# Design review: a nanobody against CutA1

The target is CutA1, a divalent ion tolerance protein from Parvibaculaceae. The site of interest spans parts of two helices, neighbouring strands and loops, and mixes charged and aromatic side chains.

Target sequence: MSEDALLFIYTTVGDMDAAERIATALVEPGLAACVNIYPGMRSVYRWQGKVEIDEEVSLFIKVPAALSARAMEEVRRLHPYDVPALLEIPLGRVDGDYLAWAKEQTREQRY

Starting nanobody (VHH): QWQLVESGGGLVQAGGSLRLSCTASGFTSSDYNTGWYRQTAGNEREWVAFILRDGSTIYADSVKGRFTISRDNAKNTVYLQMNSLKPEDTAVYYCATEGRGPGGKTSWGQGTPVTVSS

Computed backbone of the complex, before any changes:
């Protein structure tokens, strides 16, 4: 994957305050180009012998591949969970104008 | 087995100071992001301050400059120093570690009430 390729980091948190705190911490210094935040997600999973159903917030973090490891480290550092969902999602073709914009937002951290 | 015990709450006049303590047992609190939430009557709990695993600290905007979170690893204890207290700081204060499991389940203690009189 090209170092300039764009990818998503996917994670989930329990509320909007946590989501916005993480998103701001990535976007302000240019570690991510953009974070999309989706409230109202329902997660279903097994934990300690029980099936849990929770309301959570999803984050899709748009980041150049060159910055993905650093962005994941910052998310992990700030994350309110001890076992967070923290996944890289590679992308295929990205619109050229959008990619150029995303690269500009993260230029200072990449060089 | 994991327990967090809050103490240090009470009644204090506006402008005064108070120090809350949170002592962990059954685990090493410095291995986890640990901090404080507070709850006023009829409202959801709101986060106040956290000390992160790497020792850095984060604060809610409403308390920046007035509250200081710190950690004493020898006592397995996290402190919240609350200065320049305002009546708006009146709440029950809860200690918490980061949420447990992939869904972030938080176990709450009984809390320590703080009342700031005008």
């Amino acid at each position: 994957m090209s170092e300039d390729a764009l990818l998503f980091i996917y994670t989930t948190v329990g509320d909007m305050d946590a989501a916005e705190r993480i998103a701001t911490a990535l976007v302000e210094p240019g570690l991510a180009a953009c974070v999309n935040i989706y409230p109202g997600m329902r997660s279903v999973y097994r934990w300690q012998g029980k099936v849990e159903i929770d309301e959570e917030v999803s984050l899709f973090i748009k980041v150049p591949a060159a910055l993905s490891a650093r962005a994941m480290e910052e998310v992990r550092r700030l994350h309110p969970y001890d076992v967070p969902a923290l996944l890289e999602i590679p992308l295929g073709r990205v619109d050229g104008d959008y990619l150029a914009w995303a690269k500009e937002q993260t230029r200072e951290q990449r060089y | 087995q994991w327990q967090l015990v809050e103490s240090g709450g009470g009644l204090v006049q506006a402008g005064g100071s108070l120090r809350l303590s949170c002592t962990a047992s059954g685990f090493t609190s410095s291995d986890y992001n640990t901090g404080w939430y507070r709850q006023t009557a009829g409202n959801e709990r709101e986060w106040v301050a956290f000390i992160l695993r790497d020792g850095s600290t984060i604060y809610a905007d409403s308390v920046k400059g007035r509250f200081t979170i710190s950690r004493d690893n020898a006592k397995n204890t996290v402190y919240l120093q609350m200065n320049s207290l305002k009546p708006e700081d009146t709440a029950v204060y809860y200690c918490a570690t980061e949420g447990r499991g992939p869904g972030g389940k938080t176990s709450w203690g009984q809390g320590t009430p703080v009342t700031v009189s005008s």

Residues are numbered sequentially along each chain, not by an antibody scheme. Nothing here is measured: structures and binding effects alike are computational predictions. Each round mutates the baseline, meaning the best design so far.

## Round 1: E98R, R100K, G101P

These CDR3 mutations reverse one charge, conserve another and stiffen the backbone. The starting nanobody has no reliable placement on CutA1, so its contacts are unknown. If the mutations go ahead, the baseline is predicted to remain the better binder. The variant also lacks a dependable pose, leaving the loss unexplained.

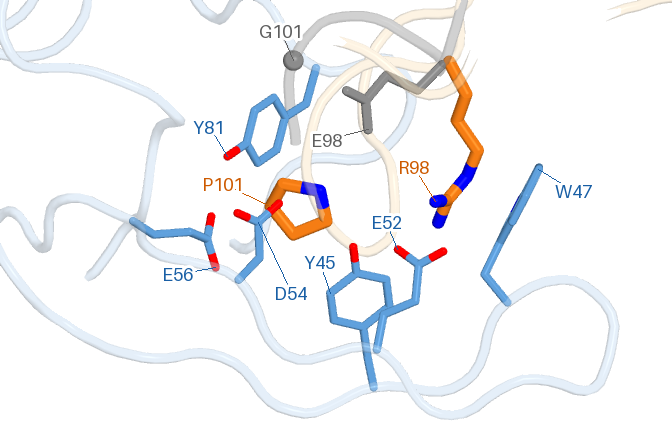
G101P and E98R, overlaid near target Tyr45, Trp47 and Tyr81, with old side chains gray, new ones orange and target residues blue. Dashes in these pictures mark polar contacts in a single prediction; the text goes by what most predictions agree on, which may be fewer bonds.

## Round 2: L52Q, E98N, P102W

Neutral amides replace binder Leu52 in CDR2 and Glu98 in CDR3, while Pro102 becomes a bulky tryptophan. Applied to this binder, the set is predicted to be detrimental to binding. Neither design docks clearly enough to show why.

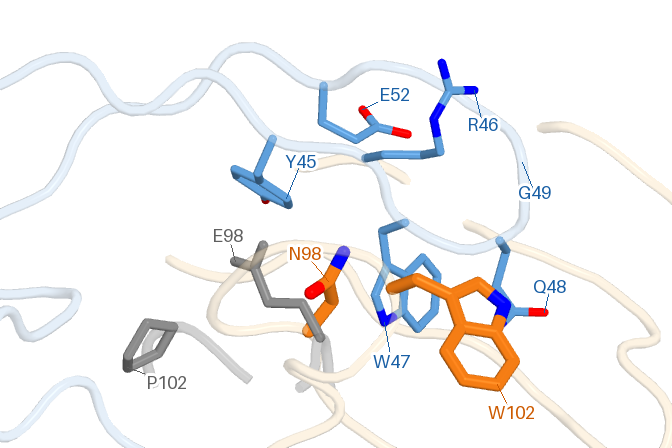
P102W and E98N, overlaid near target Tyr45, Trp47 and Glu52.

## Round 3: N33E, S56Y, I58W

CDR1 gains an acid and CDR2 gains two aromatic rings. This variant's predicted binding underperforms the baseline. The added ring surface brings no convincing pose, so no particular mutation can be blamed.

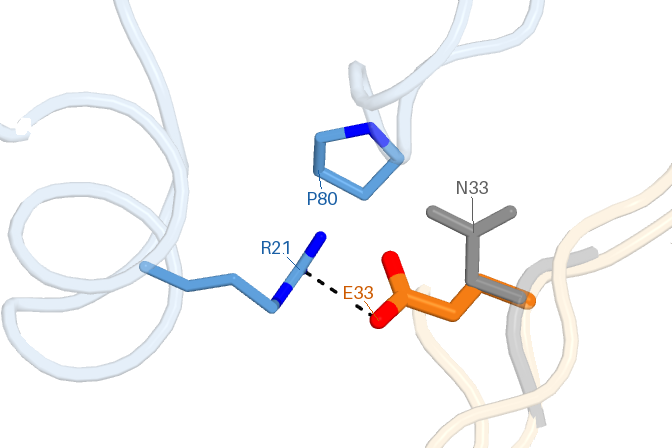
N33E, overlaid near target Arg21 and Pro80.

## Round 4: G99M, G104V

Consider G99M and G104V, which put hydrophobic side chains on two CDR3 glycines. Relative to the baseline, predicted affinity is lowered. Reduced loop freedom is a possible cause, but there are no trustworthy contacts to support it.

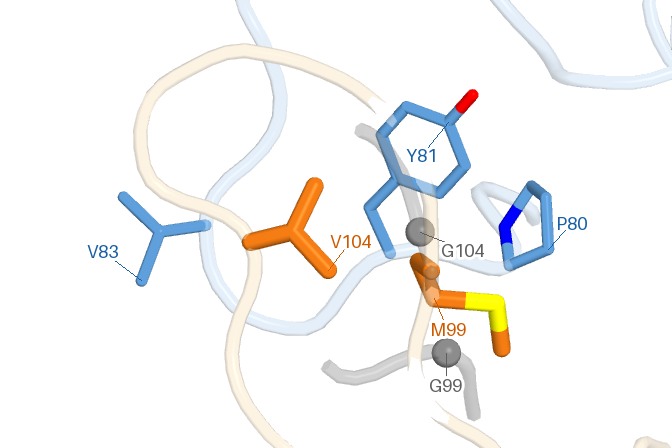
G99M and G104V near target Pro80, Tyr81 and Val83.

## Round 5: N33Y, P102Y, G104W

Aromatics replace binder Asn33 in CDR1 and Pro102 and Gly104 in CDR3. Under these mutations, modelled binding is worse. Placement remains uncertain, and so does the reason.

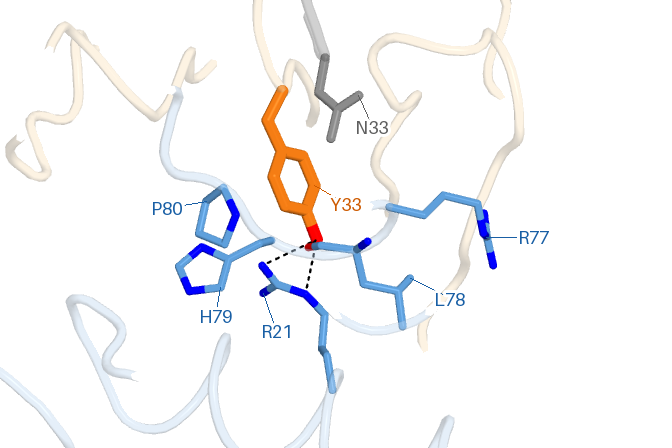
N33Y near target Arg21, Leu78 and His79.

## Round 6: G104I, K105N

In CDR3, Gly104 takes a branched hydrophobic side chain and Lys105 loses its charge. If this pair goes ahead, the baseline, still the starting sequence, is expected to be the stronger binder. No settled interface emerges to explain the difference.

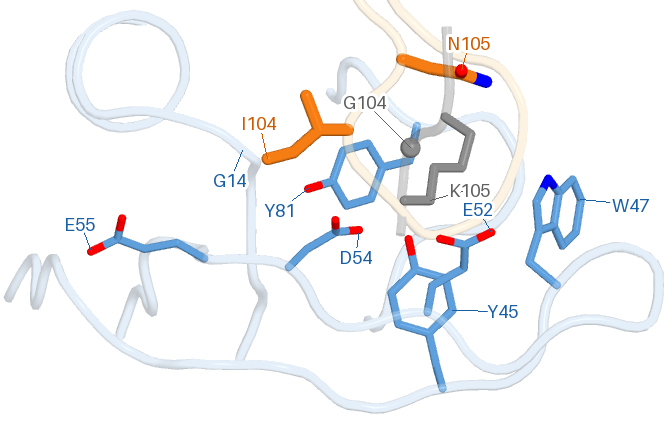
K105N and G104I near target Gly14, Asp54 and Tyr81.

## Round 7: Y32T, R100N, G104T

Small polar residues replace Tyr32 in CDR1 and Arg100 and Gly104 in CDR3, none of which has a known partner. Applied together, the mutations are predicted to be highly beneficial for binding, and all three enter the baseline.

The nanobody now adopts a well-defined pose. Its Asn100 pairs backbone to backbone with target Asp82, and also hydrogen-bonds to and rests against that residue. Binder Thr104 only grazes target Gly14 and Tyr81, and Thr32 has no lasting contact. Asn100 is the most visible contributor, but removing the tyrosine could help indirectly by letting the loops settle. The credit cannot be divided.

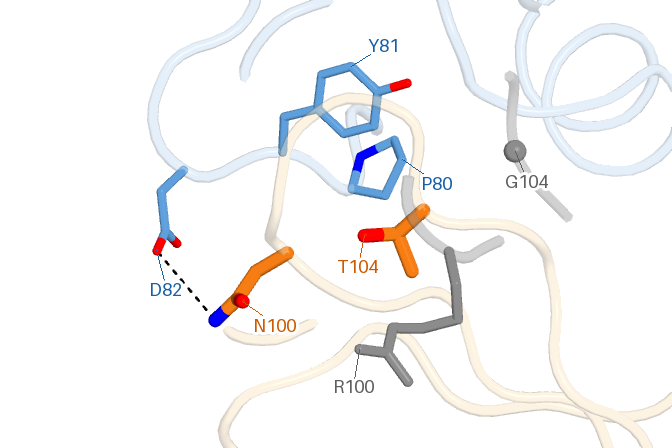
R100N and G104T, overlaid near target Pro80, Tyr81 and Asp82.

## Round 8: N33T, G103E

Binder Asn33 hydrogen-bonds to the backbone of target Leu78, while binder Gly103 uses its own backbone to bond to target Tyr81. The variant's predicted binding falls far short of the baseline, and the defined pose disappears. Threonine may not reach as asparagine does, and glutamate may crowd the CDR3 turn while bringing negative charge near target Asp54 and Glu56.

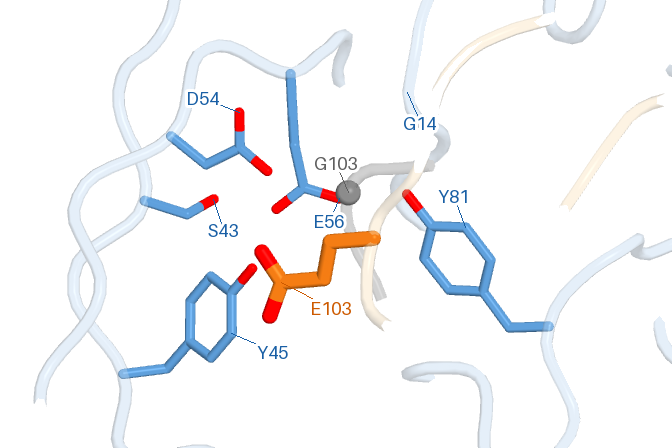
G103E, overlaid near target Tyr45, Asp54, Glu56 and Tyr81.

## Round 9: L52I, S56D, G103L

Consider L52I, S56D and G103L. Binder Leu52 lies against target Arg77 and Leu78, while binder Ser56 and Gly103 hydrogen-bond to target Arg77 and Tyr81, respectively. Relative to the baseline, predicted affinity is sharply lowered.

The new Ile52 keeps only Arg77, with which Asp56 forms a salt bridge. Leu103 trades the backbone bond for packing against target Tyr45, Asp54, Glu56 and Tyr81. Elsewhere, binder Asn100 loses its hydrogen bonds to target Asp82, and binder Ile58 leaves target Arg21. The new contacts seem to come at the expense of the overall fit.

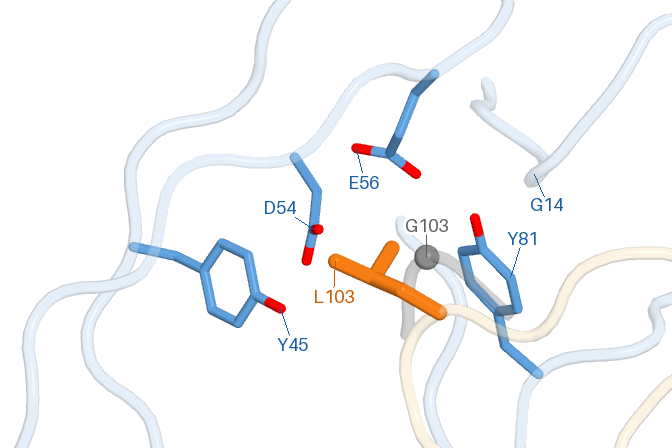
G103L near target Tyr45, Asp54, Glu56 and Tyr81.

## Round 10: R53N, N100F, T106S

Arg53 in CDR2 bonds to the target backbone from His79 to Tyr81 and forms a salt bridge with Asp82, which binder Asn100 also holds. Thr106 in CDR3 hydrogen-bonds to target Asp15. Under these mutations, computed binding is worse.

Ser106 preserves the Asp15 bonds, but Asn53 merely brushes the target loop and Phe100 keeps only the backbone pairing. Binder Asn33 and Glu98 gain some packing, while binder Pro102 leaves target Trp47 and Gly103 loses its bond to target Tyr81. A weaker polar grip around Asp82 is a plausible cause.

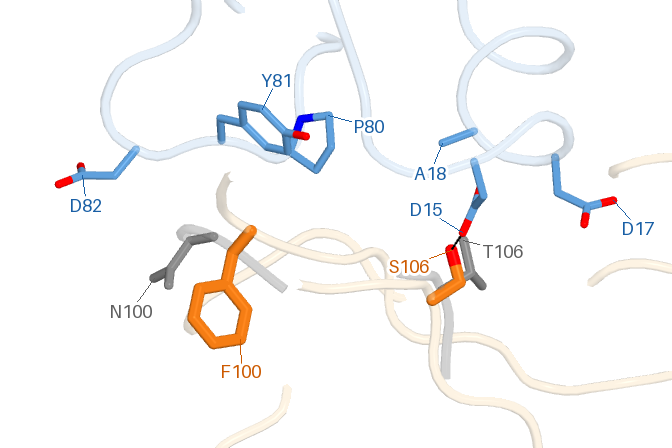
N100F and T106S near target Asp15, Tyr81 and Asp82.

## Round 11: F50L, E98L, G103L

Phe50 in CDR2 lies against target Arg21, and binder Glu98 pairs with that arginine's charge while touching target Pro80. Binder Gly103 bonds to target Tyr81. If all three become leucine, the baseline is predicted to be much the better binder.

The variant cannot be placed reliably. Leucine offers neither a flat ring nor a negative charge to Arg21, which may explain this, although losing Gly103 could matter as much.

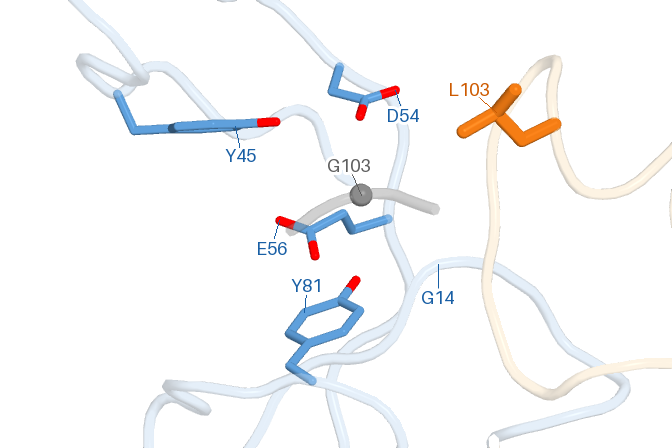
G103L, overlaid near target Gly14, Tyr45 and Tyr81.

## Round 12: N100R, T106R

Binder Asn100 and Thr106 hydrogen-bond to target Asp82 and Asp15, respectively. Applied to this binder, the two arginines are predicted to be detrimental to binding.

Each forms a salt bridge with its aspartate, and Arg100 keeps the backbone pairing. However, the earlier hydrogen bonds to Asp15 go, as do those from binder Tyr37 to target Asp17 and binder Gly103 to target Tyr81. Binder Pro102 shifts from target Trp47 to Glu56 and Tyr81. The longer side chains probably disturb more than their charges repay.

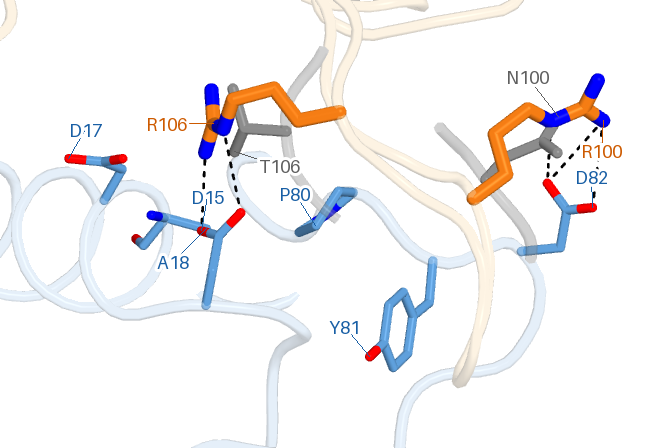
N100R and T106R near target Asp15, Asp17 and Asp82.

## Round 13: G101R, T104G

In CDR3, Gly101 makes only glancing contact with target Tyr81, as Thr104 does with target Gly14 and Tyr81. The variant's predicted binding outperforms the baseline, and both mutations are carried forward.

Arg101 lies against target Trp47 and forms a salt bridge with target Glu52, a setting suited to its flat, positive head group. The restored Gly104 touches as lightly as threonine did. Binder Asn33 gains a bond to the backbone of target His79, while Asn100 loses a hydrogen bond to target Asp82 but retains the backbone pairing. Arg101 is the likelier source of the gain, though renewed flexibility at position 104 may contribute.

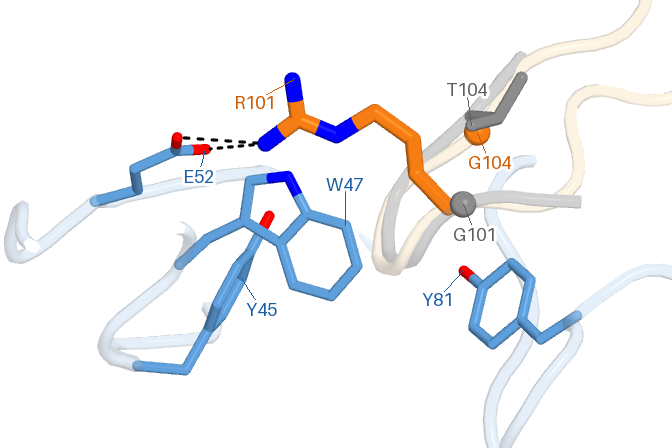
G101R and T104G near target Trp47, Glu52 and Tyr81.

## Round 14: N33F, T106I

Consider N33F and T106I. Binder Asn33 bonds to the backbone of target Leu78 and His79, and binder Thr106 to target Asp15. Relative to the baseline, predicted affinity is greatly lowered.

Phe33 nestles against target Arg21 and Leu78 through Pro80. Ile106 keeps its backbone bond and touches target Asp15, Asp17 and Ala18, but neither new side chain can hydrogen-bond. Despite some gains elsewhere, binder Leu52 leaves target Leu78, binder Ile58 leaves target Arg21, and binder Lys105 loses its bond to target Gly14. Hydrophobic packing appears to be a poor substitute for these polar contacts.

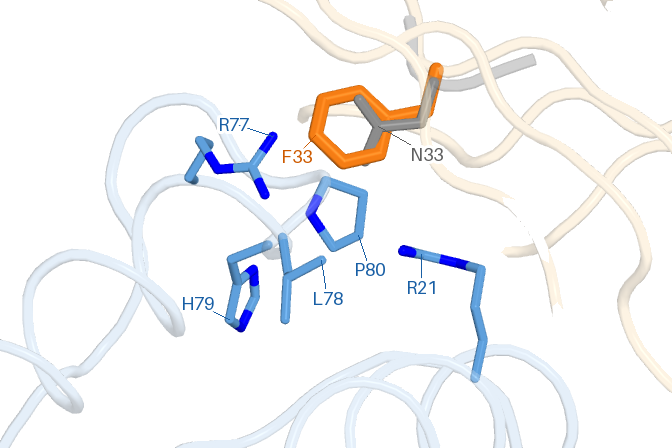
N33F near target Arg21, Leu78, His79 and Pro80.

## Round 15: R53Y, E98M

Binder Arg53 holds target Asp82 and the backbone of His79 and Tyr81, while binder Glu98 engages target Arg21 and Pro80. Under these mutations, predicted binding is far worse, with no dependable pose. Neither replacement can form a salt bridge, which suggests that one or both charge pairs help seat the nanobody.

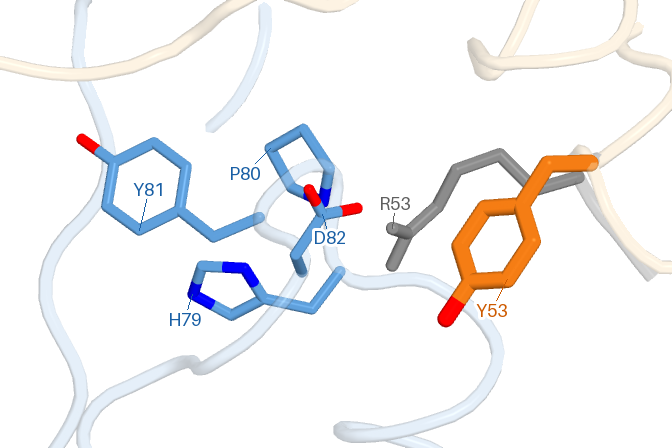
R53Y, overlaid near target His79, Pro80, Tyr81 and Asp82.

## Round 16: E98R, N100V, R101D

Binder Glu98 pairs with target Arg21, Asn100 with target Asp82, and Arg101 with target Trp47 and Glu52. If these mutations go ahead, the baseline is expected to remain by far the stronger binder. The variant has no clear placement, plausibly because both charge reversals set like charges face to face. Valine's share is unknown.

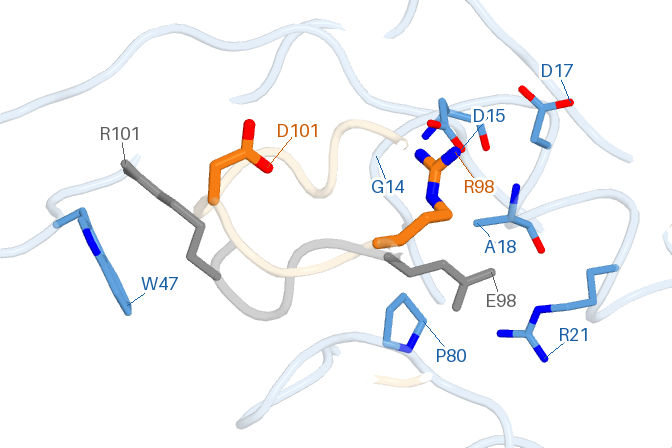
E98R and R101D, overlaid near target Arg21, Trp47 and Pro80.

## The resulting design: Y32T, R100N, G101R

The best design comes from round 13, with position 104 back to its original glycine. It has a confidently modelled interface and is predicted to bind far better than the starting nanobody.

Final sequence: QWQLVESGGGLVQAGGSLRLSCTASGFTSSDTNTGWYRQTAGNEREWVAFILRDGSTIYADSVKGRFTISRDNAKNTVYLQMNSLKPEDTAVYYCATEGNRPGGKTSWGQGTPVTVSS

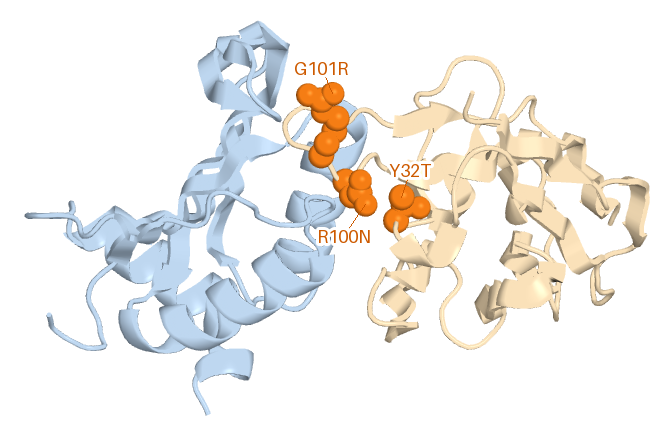
The whole complex, with CutA1 pale blue, the nanobody pale orange and the side chains changed from the start as orange spheres.

## What this target wants from a binder

The predictions favor polar partners for the target stretch from Leu78 to Asp82: a small amide at binder position 33, a long cationic arginine at 53, and asparagine at 100, whose backbone pairs with Asp82. Around target Arg21, they favor an acid at binder position 98, with aromatic and aliphatic packing from framework Trp47 and CDR2 Phe50 and Ile58. Binder Leu52 and Ser56 engage target Arg77.

Along CDR3, the favored arrangement places Arg101 against target Trp47 and Glu52, Pro102 against target Tyr45 and Trp47, Gly103 beside target Tyr81, Lys105 opposite target Asp54, and the Thr106 hydroxyl at target Asp15.

The predictions disfavor bulk at binder position 103, removing or reversing the paired charges, and exchanging hydrogen-bonding side chains for hydrophobic ones. A new salt bridge or packing contact tends not to pay when neighbouring contacts are displaced. Because every round combines mutations, these preferences are inferences about individual positions.